# Design review: a minibinder for a Bathyarchaeota exosome protein

The starting design is a 92-residue minibinder that lies against the strands and adjoining loops of an exosome protein from unclassified Candidatus Bathyarchaeota. All structures here are modeled, and every effect on binding is a prediction drawn from them, not a measurement.

Target sequence: MNEMPLGKVVSIELSAIAHATENLEAVEKAMRNILPFEICESKQFTRRYLKGHHGNPITTLNLNIIKKDETKLILENLFQLMDQIDKEKLILEFENFLDDKENLYIRLDKQEAFGGKFTITSKDPVRLKIKTEMWHPTPQKVRVIFDRLGMSE

Starting binder sequence: NLSNKEANKKMKDGLKAVASSDSEDLGVEKIELGDEPAEVEGGGDETTEIFKKLAKKYQFSAKVVAYYQIVSAYGSPKQLKKLKKLVKEFAQ

Predicted complex (target, then binder):
């Protein structure tokens, strides 16, 4: 059986909210901890202050990783360090983490990430939106990409 | 033919419901922003472009804009699907 060349990860968007009561630099550190040491210090976050010229109750933080070797390194590191229970949930419910364009969404606990631990949460996360590129995307094709990055190990 | 006040309340309630749906509370109630109109920053996707037009048409408040941006930035795939539905139905 001929197998077409598999697609690949083409970008990762990290996003998080720094609430008015939070230290902005601490939230950025939580996000940087998701990046391997080799690339984390070169990245600059985009900060967007909501309605806050003179008193910002929240700040949106974004970082877009578009270099394919960096996206591979980030995901391999994440899957190596991620809690096995969370990886099992991701695997069992894989299609629930996909949008209608087959982007994969992993949401990590912001407080745990500050300490260098990566656990899945729905509450106040650092969100990773992971875009893949392939011919005629399907959830099954996307799954293979992430399995090869270590999701199933 | 909604007034600006009616449109703001309806969109705010809808975004709040999306942000709290499926046991996934995004914490939008912590936002303390005023009722003055605000512009939507960012874009590039269809839903956000539609929301921007609605925000200009109805003069959406800073709170409504912030709710949208939080759901857009934080939302799960399910919440993003609900966001898309909400915005498209509002634009009809």
């Amino acid at each position: 059986m001929n197998e077409m060349p598999l697609g690949k990860v083409v970008s990762i968007e990290l996003s998080a909210i720094a609430h008015a009561t939070e230290n902005l630099e601490a939230v950025e550190k939580a996000m940087r901890n998701i990046l391997p040491f080799e690339i984390c210090e070169s990245k600059q976050f985009t900060r967007r202050y909501l309605k806050g010229h003179h008193g910002n109750p929240i700040t949106t933080l974004n970082l877009n990783i578009i270099k394919k070797d960096e996206t591979k390194l980030i995901l391999e590191n994440l899957f190596q360090l991620m809690d096995q229970i969370d990886k099992e949930k991701l695997i069992l419910e894989f299609e629930n983490f996909l949008d209608d364009k087959e982007n994969l969404y992993i949401r990590l606990d912001k407080q745990e990430a500050f300490g260098g631990k990566f656990t899945i949460t729905s509450k106040d996360p650092v969100r990773l939106k992971i875009k893949t590129e392939m011919w005629h995307p399907t959830p099954q094709k996307v799954r293979v990409i992430f399995d090869r990055l270590g999701m199933s190990e | 033919n909604l007034s600006n006040k009616e449109a703001n309340k309806k969109m705010k309630d809808g975004l709040k419901a999306v942000a709290s749906s499926d046991s996934e509370d995004l914490g939008v109630e912590k936002i303390e922003l005023g009722d003055e109109p605000a512009e939507v920053e960012g874009g590039g996707d269809e839903t956000t472009e539609i929301f921007k037009k609605l925000a200009k048409k109805y003069q959406f408040s800073a709170k409504v804009v912030a709710y949208y941006q939080i759901v857009s930035a934080y939302g799960s795939p399910k919440q993003l699907k609900k966001l898309k539905k909400l915005v498209k139905e509002f634009a009809q």

From the binder's loops, Glu24 forms a salt bridge with target Arg107, while Ile31, Leu33 and Glu41 rest against target Ile58, Leu50 and Arg48, respectively. In helix 3, the backbones of Ser72 and Ala73 hydrogen-bond to target Arg127, and Tyr74 lies among target Ile17, Asp124 and Pro125. Helix 4 sets Pro77 and Leu80 against target Tyr105, and its Lys84 pairs with target Asp100.

## 1. L33A, E41F and L80M

Binder loop residues Leu33 and Glu41 touch target Leu50 and Arg48, and Leu80 in helix 4 touches target Tyr105. With L33A, E41F and L80M in place, the binder is predicted to far outbind the starting design, and this variant becomes the running best.

Ala33 has no lasting contact, and Met80 stays on target Tyr105. Phe41 lies against target Tyr49 and Lys51 and pairs backbones with Tyr49, while binder Gly43 gains a backbone hydrogen bond to target Arg48. Better alignment along this target edge may explain the gain, though no edit is isolated.

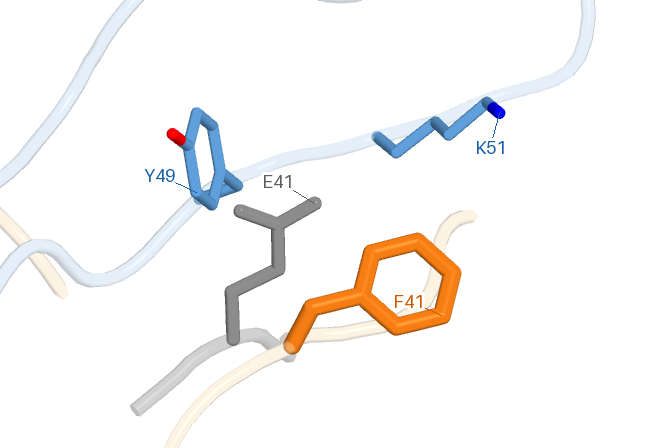
E41F beside target Tyr49 and Lys51, with the old binder laid onto the new pose; the old side chain is gray, the new one orange and target residues blue. Each close-up shows one of several predicted models, with close polar atoms joined by dashes; the text counts only contacts that most of the models share.

## 2. E36N, Q69Y and A73D

Binder loop residue Glu36 touches target His53. In helix 3, Gln69 grazes target residues including Thr60, and Ala73 sits on target Ile17, its backbone bonded to Ser15 and Arg127. Through E36N, Q69Y and A73D, predicted affinity falls steeply.

No reliable pose emerges. Aspartate may fit poorly against the nonpolar isoleucine, or tyrosine may crowd the helix face.

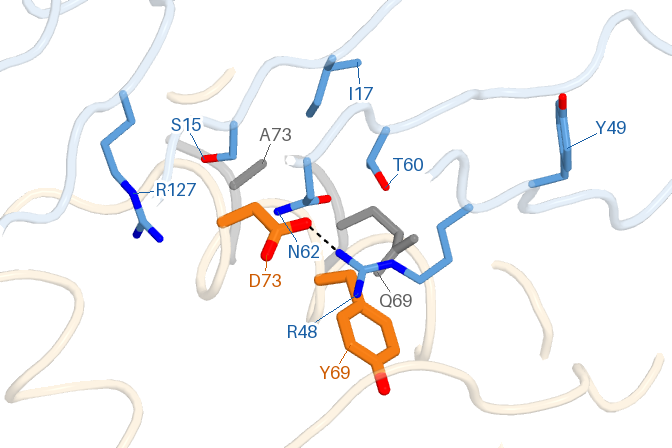
A73D and Q69Y with target Ser15, Ile17, Thr60 and Arg127.

## 3. E24Y and M80L

Binder loop residue Glu24 pairs with target Arg107 and touches Ser122, while Met80 rests on target Tyr105. With E24Y and M80L, the modeled hold on the target loosens greatly.

The binder cannot be placed with confidence. Tyrosine lacks the charge for the salt bridge, a plausible cause, but the return to Leu80 may also contribute.

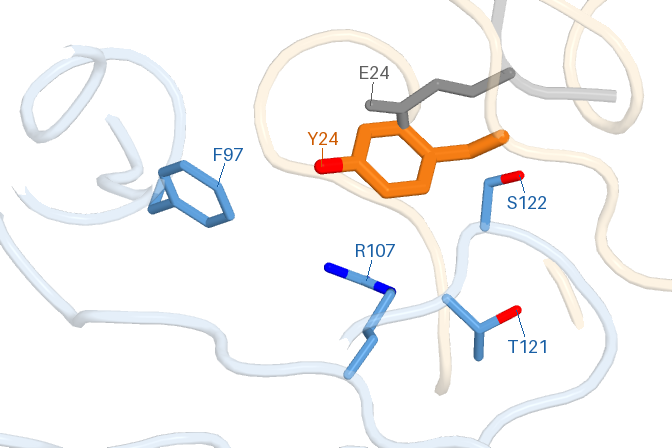
E24Y with target Phe97, Arg107, Thr121 and Ser122.

## 4. E36D and E39K

In the binder's loop, Glu36 touches target His53 and Glu39 pairs backbones with target Lys51. E36D and E39K — predicted call: far worse.

The binder repositions. Asp36 loses its contact, Lys39 only brushes target Arg48, and the bond from binder Gly43 to Arg48 disappears. Binder residues 30, 32 and 33 now pair with the target backbone instead. A positive charge near target Arg48 and Lys51 may disfavor the earlier alignment.

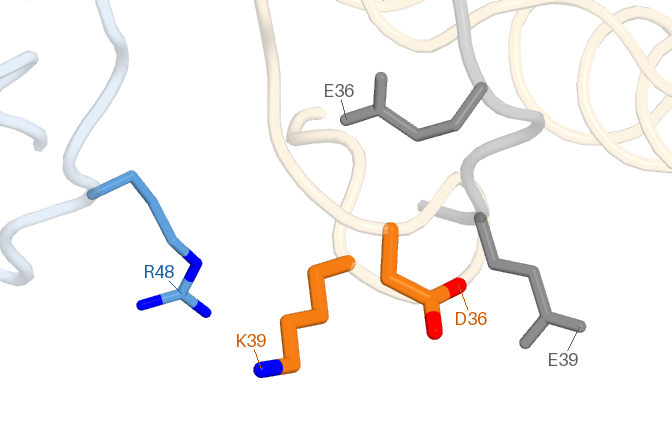
E39K and E36D with target Arg48, the old binder laid onto the new pose.

## 5. F41W and A62R

Binder Phe41 lies along target Tyr49 and Lys51, and Ala62 in helix 3 just reaches target Leu50. Adding F41W and A62R should make binding much weaker.

Trp41 rests on target Arg48 and loses the backbone pairing with Tyr49. Arg62 bonds to the backbone of target Lys51, but binder Glu36 and Gly43 lose their contacts. Either large side chain could be displacing the loop.

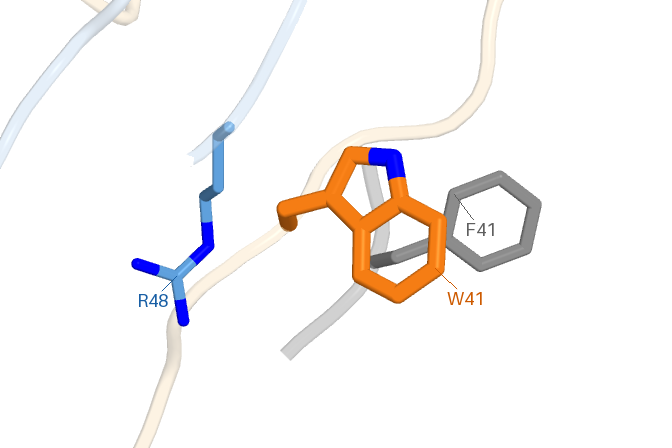
F41W with target Arg48, the old binder laid onto the new pose.

## 6. P37Q, F41D and A73Y

Binder loop residue Pro37 grazes target His53, Phe41 follows target Tyr49, and Ala73 sits on target Ile17. With P37Q, F41D and A73Y, computed binding comes out far weaker than for the running best.

The complex has no dependable arrangement. As in variant 2, a larger residue replaces Ala73, suggesting little room there, although the loop edits confound that reading.

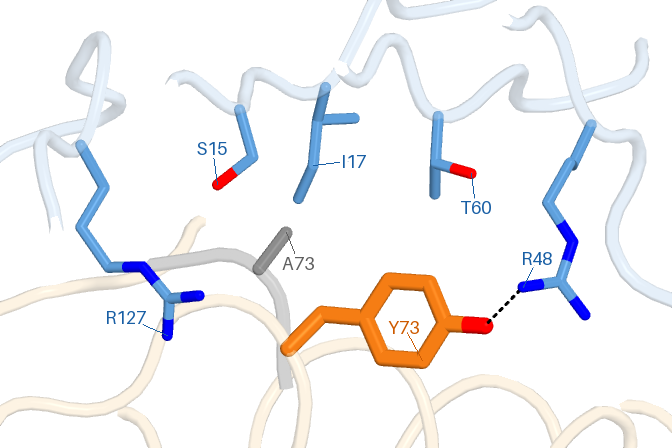
A73Y with target Ser15, Ile17, Arg48, Thr60 and Arg127.

## 7. E36Y and G43Y

Binder Glu36 touches target His53, and the backbone of Gly43, further along the loop, bonds to target Arg48. With E36Y and G43Y in place, the modeled binder appears to underperform the running best by a wide margin.

The binder settles differently. Tyr36 lies across target Leu50, Lys51 and Gly52, Tyr43 holds nothing consistently, and binder Val65 and Ala73 leave target Leu50 and Ile17. The rings probably gain surface at the cost of the overall fit.

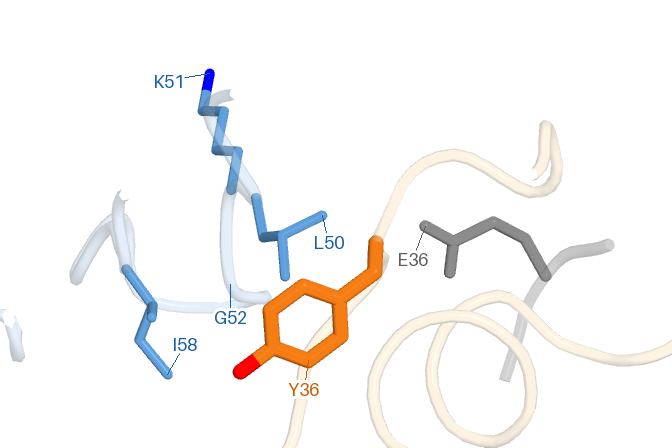
E36Y with target Leu50, Lys51, Gly52 and Ile58, the old binder laid onto the new pose.

## 8. E32Q and I70R

Binder loop residue Glu32 skims target Pro57, and Ile70 in helix 3 rests on target Ile58. Through E32Q and I70R, expected affinity drops sharply.

The placement is too uncertain to read contacts. Arginine is the likelier cause, since it brings a long, charged side chain to a hydrophobic contact.

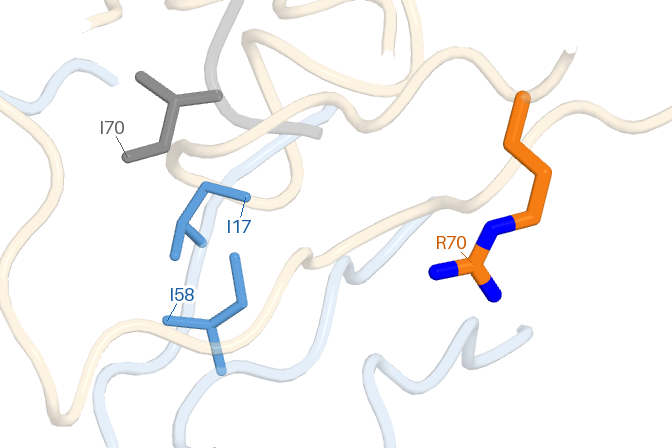
I70R with target Ile17 and Ile58, the variant laid onto the earlier design's pose.

## 9. E32I and M80D

Binder Glu32 is at the fringe of target Pro57, and Met80 leans on target Tyr105. With E32I and M80D, the predicted hold tightens, and both edits carry forward.

Ile32 remains peripheral. Asp80 keeps the contact with target Tyr105, adds a hydrogen bond to it and forms a salt bridge with target Arg127. Binder Thr48 also meets target Arg48. The carboxylate's fit to a hydroxyl and a positive charge is the likeliest source of the gain.

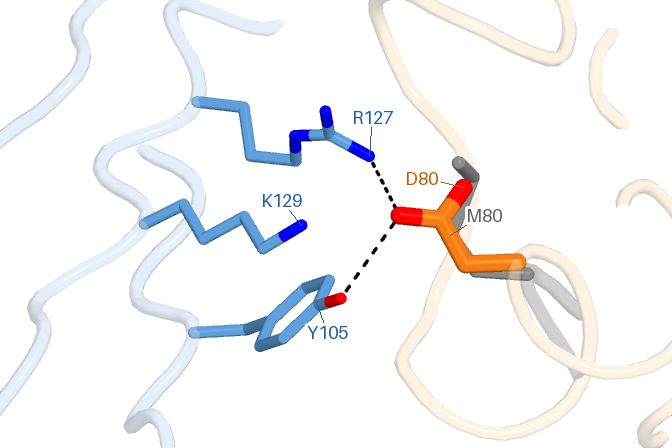
M80D with target Tyr105, Arg127 and Lys129.

## 10. F41E and Y74Q

Binder Phe41 contacts target Tyr49 and Lys51. Tyr74 in helix 3 touches target Ala16, Ile17 and Pro125, and hydrogen-bonds to Asp124 and, through its backbone, Arg107. F41E and Y74Q — predicted call: better. This becomes the running best.

Glu41, the original residue, now touches target Tyr49 and bonds to its backbone. Gln74 keeps most of the tyrosine's contacts and adds a hydrogen bond to the backbone of target Pro125. Polar side chains may suit these exposed backbone groups, though the credit cannot be divided. The Asp80 salt bridge is no longer evident in this design.

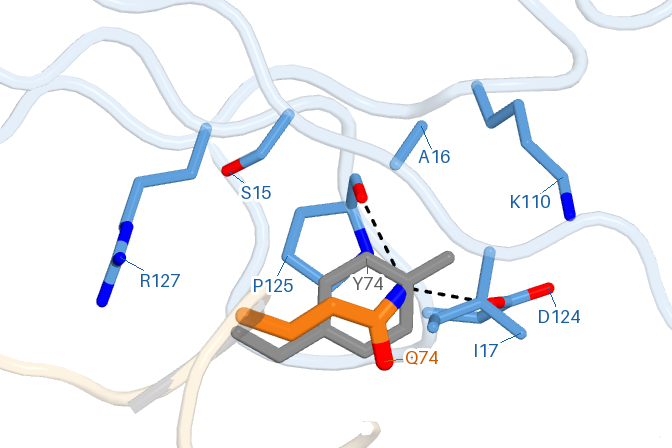
Y74Q with target Ile17, Asp124, Pro125 and Arg127.

## 11. A38G and D80S

Binder loop residue Ala38 brushes target Lys51, and Asp80 hydrogen-bonds to target Tyr105. Adding A38G and D80S should make binding weaker.

Gly38 is still marginal. Ser80 touches target Tyr105 but bonds to Arg127 instead. Losing negative charge beside a basic patch may account for the decline, as may the added flexibility of glycine.

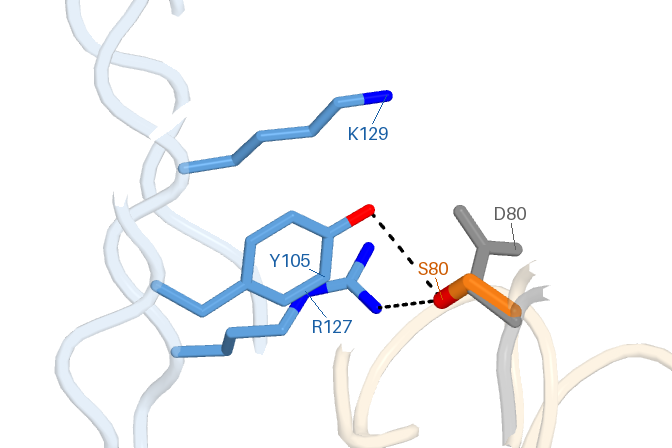
D80S with target Tyr105, Arg127 and Lys129.

## 12. Q74R and D80N

Binder Gln74 bonds to target Asp124 and the Pro125 backbone, and Asp80 to target Tyr105. With Q74R and D80N, computed binding comes out much weaker than for the running best.

Arg74 gains a salt bridge with target Asp124 and a hydrogen bond to His19, but loses the Pro125 bond and approaches the positive Lys110. Asn80 trades target Tyr105 for Arg127. Repulsion and the lost bonds probably outweigh the new pairings.

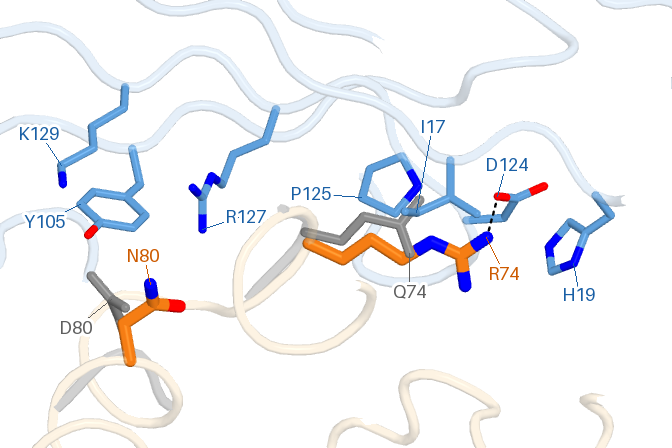
Q74R and D80N with target His19, Tyr105, Asp124, Pro125 and Arg127.

## 13. G75I and Q79R

Binder Gly75, between helices 3 and 4, bonds through its backbone to target Arg127, and Gln79 in helix 4 grazes target Arg107. With G75I and Q79R in place, the binder is predicted to fall far short of the running best.

No trustworthy pose results. A branched residue may strain the turn, and Arg79 would add positive charge near the target's arginines.

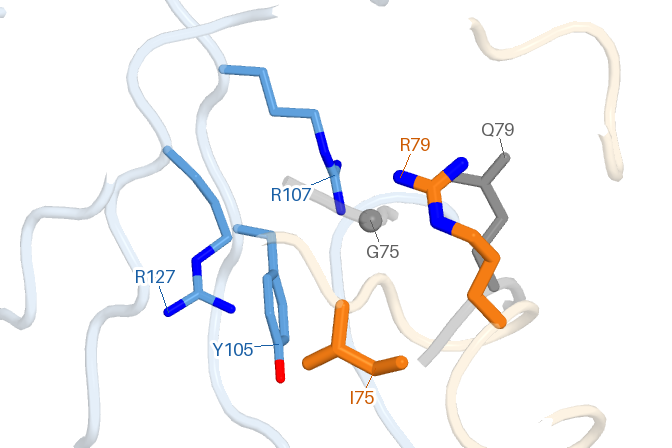
G75I and Q79R with target Tyr105, Arg107 and Arg127.

## 14. A62K and I70V

In binder helix 3, Ala62 just reaches target Leu50, and Ile70 rests on target Ile17 and Ile58. Through A62K and I70V, predicted affinity holds about steady, so neither edit is kept.

Lys62 lies along target Leu50 and Pro57, while the shorter Val70 retains only Ile17. Binder Glu41 gains contact with target Lys51 as Glu39 loses its backbone pairing there. Gains and losses may cancel.

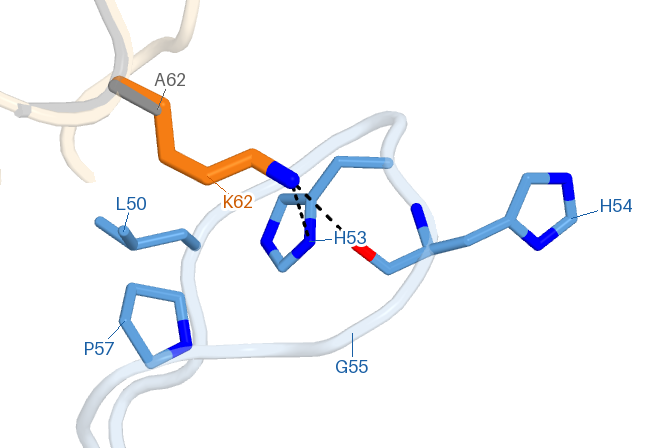
A62K with target Leu50, His53 and Pro57.

## 15. I32E and D80L

Binder Ile32 skims target Pro57, and Asp80 touches and bonds to target Tyr105. With I32E and D80L, the modeled hold loosens drastically.

The binder's position becomes uncertain. Leucine cannot make the aspartate's hydrogen bond, which may matter. Yet both residues were in the starting design, so contacts alone do not explain a loss this large.

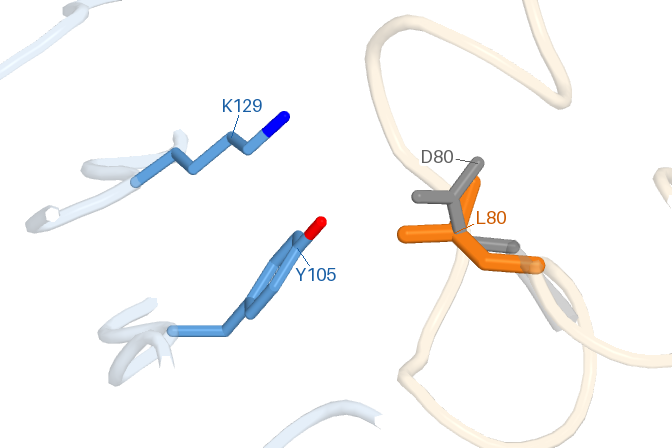
D80L with target Tyr105 and Lys129.

## 16. I32W and G43D

Binder Ile32 lies at the edge of target Pro57, and the Gly43 backbone bonds to target Arg48. I32W and G43D — predicted call: no real difference. The running best stands.

Trp32 is just as peripheral, and Asp43 preserves the backbone bond. Neither side chain adds a contact, which probably explains the tie and suggests glycine is not essential at 43.

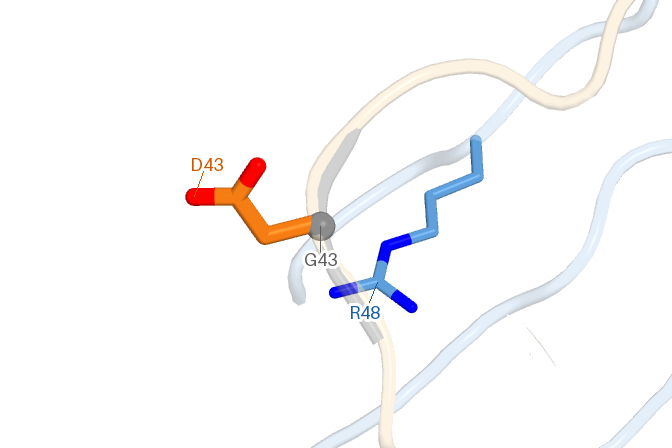
G43D with target Arg48.

## The best design and what this target wants

Variant 10 is the best overall, with a confidently modeled interface and far better predicted binding than the start. Its net edits are E32I, L33A, Y74Q and L80D.

Final binder sequence: NLSNKEANKKMKDGLKAVASSDSEDLGVEKIIAGDEPAEVEGGGDETTEIFKKLAKKYQFSAKVVAYYQIVSAQGSPKQDKKLKKLVKEFAQ

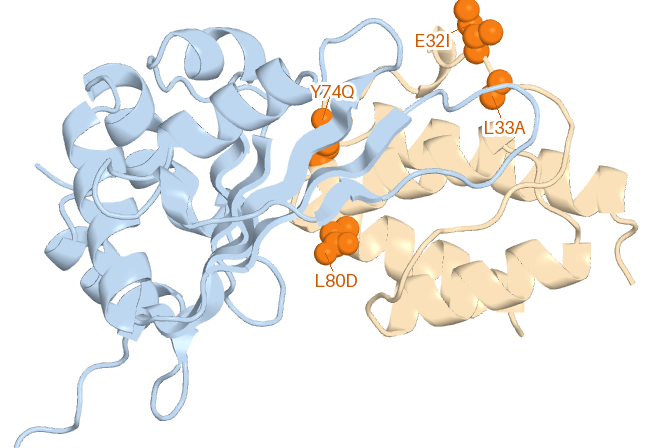
The final complex, with the target pale blue, the binder pale orange and side chains that differ from the start as orange spheres.

Every variant combines edits, so preferences at single positions are inferences. Around target Tyr105, Arg107 and Arg127, the predictions favor acidic residues at binder positions 24 and 80, with Pro77 against the tyrosine. They favor small Ala73 and Gly75, whose backbones bond to Arg127, and a neutral, polar Gln74 reaching target Asp124 and Pro125. Target Ile17 and Ile58 appear to want an aliphatic residue at binder position 70.

Along target Arg48 to His53, the predictions favor a loop that preserves the hydrogen bonds from binder positions 39, 41 and 43, with glutamate at 36, 39 and 41. Position 41 also accommodates phenylalanine, 43 accepts aspartate, and the peripheral position 32 tolerates isoleucine or tryptophan.

The predictions argue against added positive charge at binder positions 39, 70, 74 and 79, larger residues at 73 and 75, and bulky rings that move the loop out of alignment.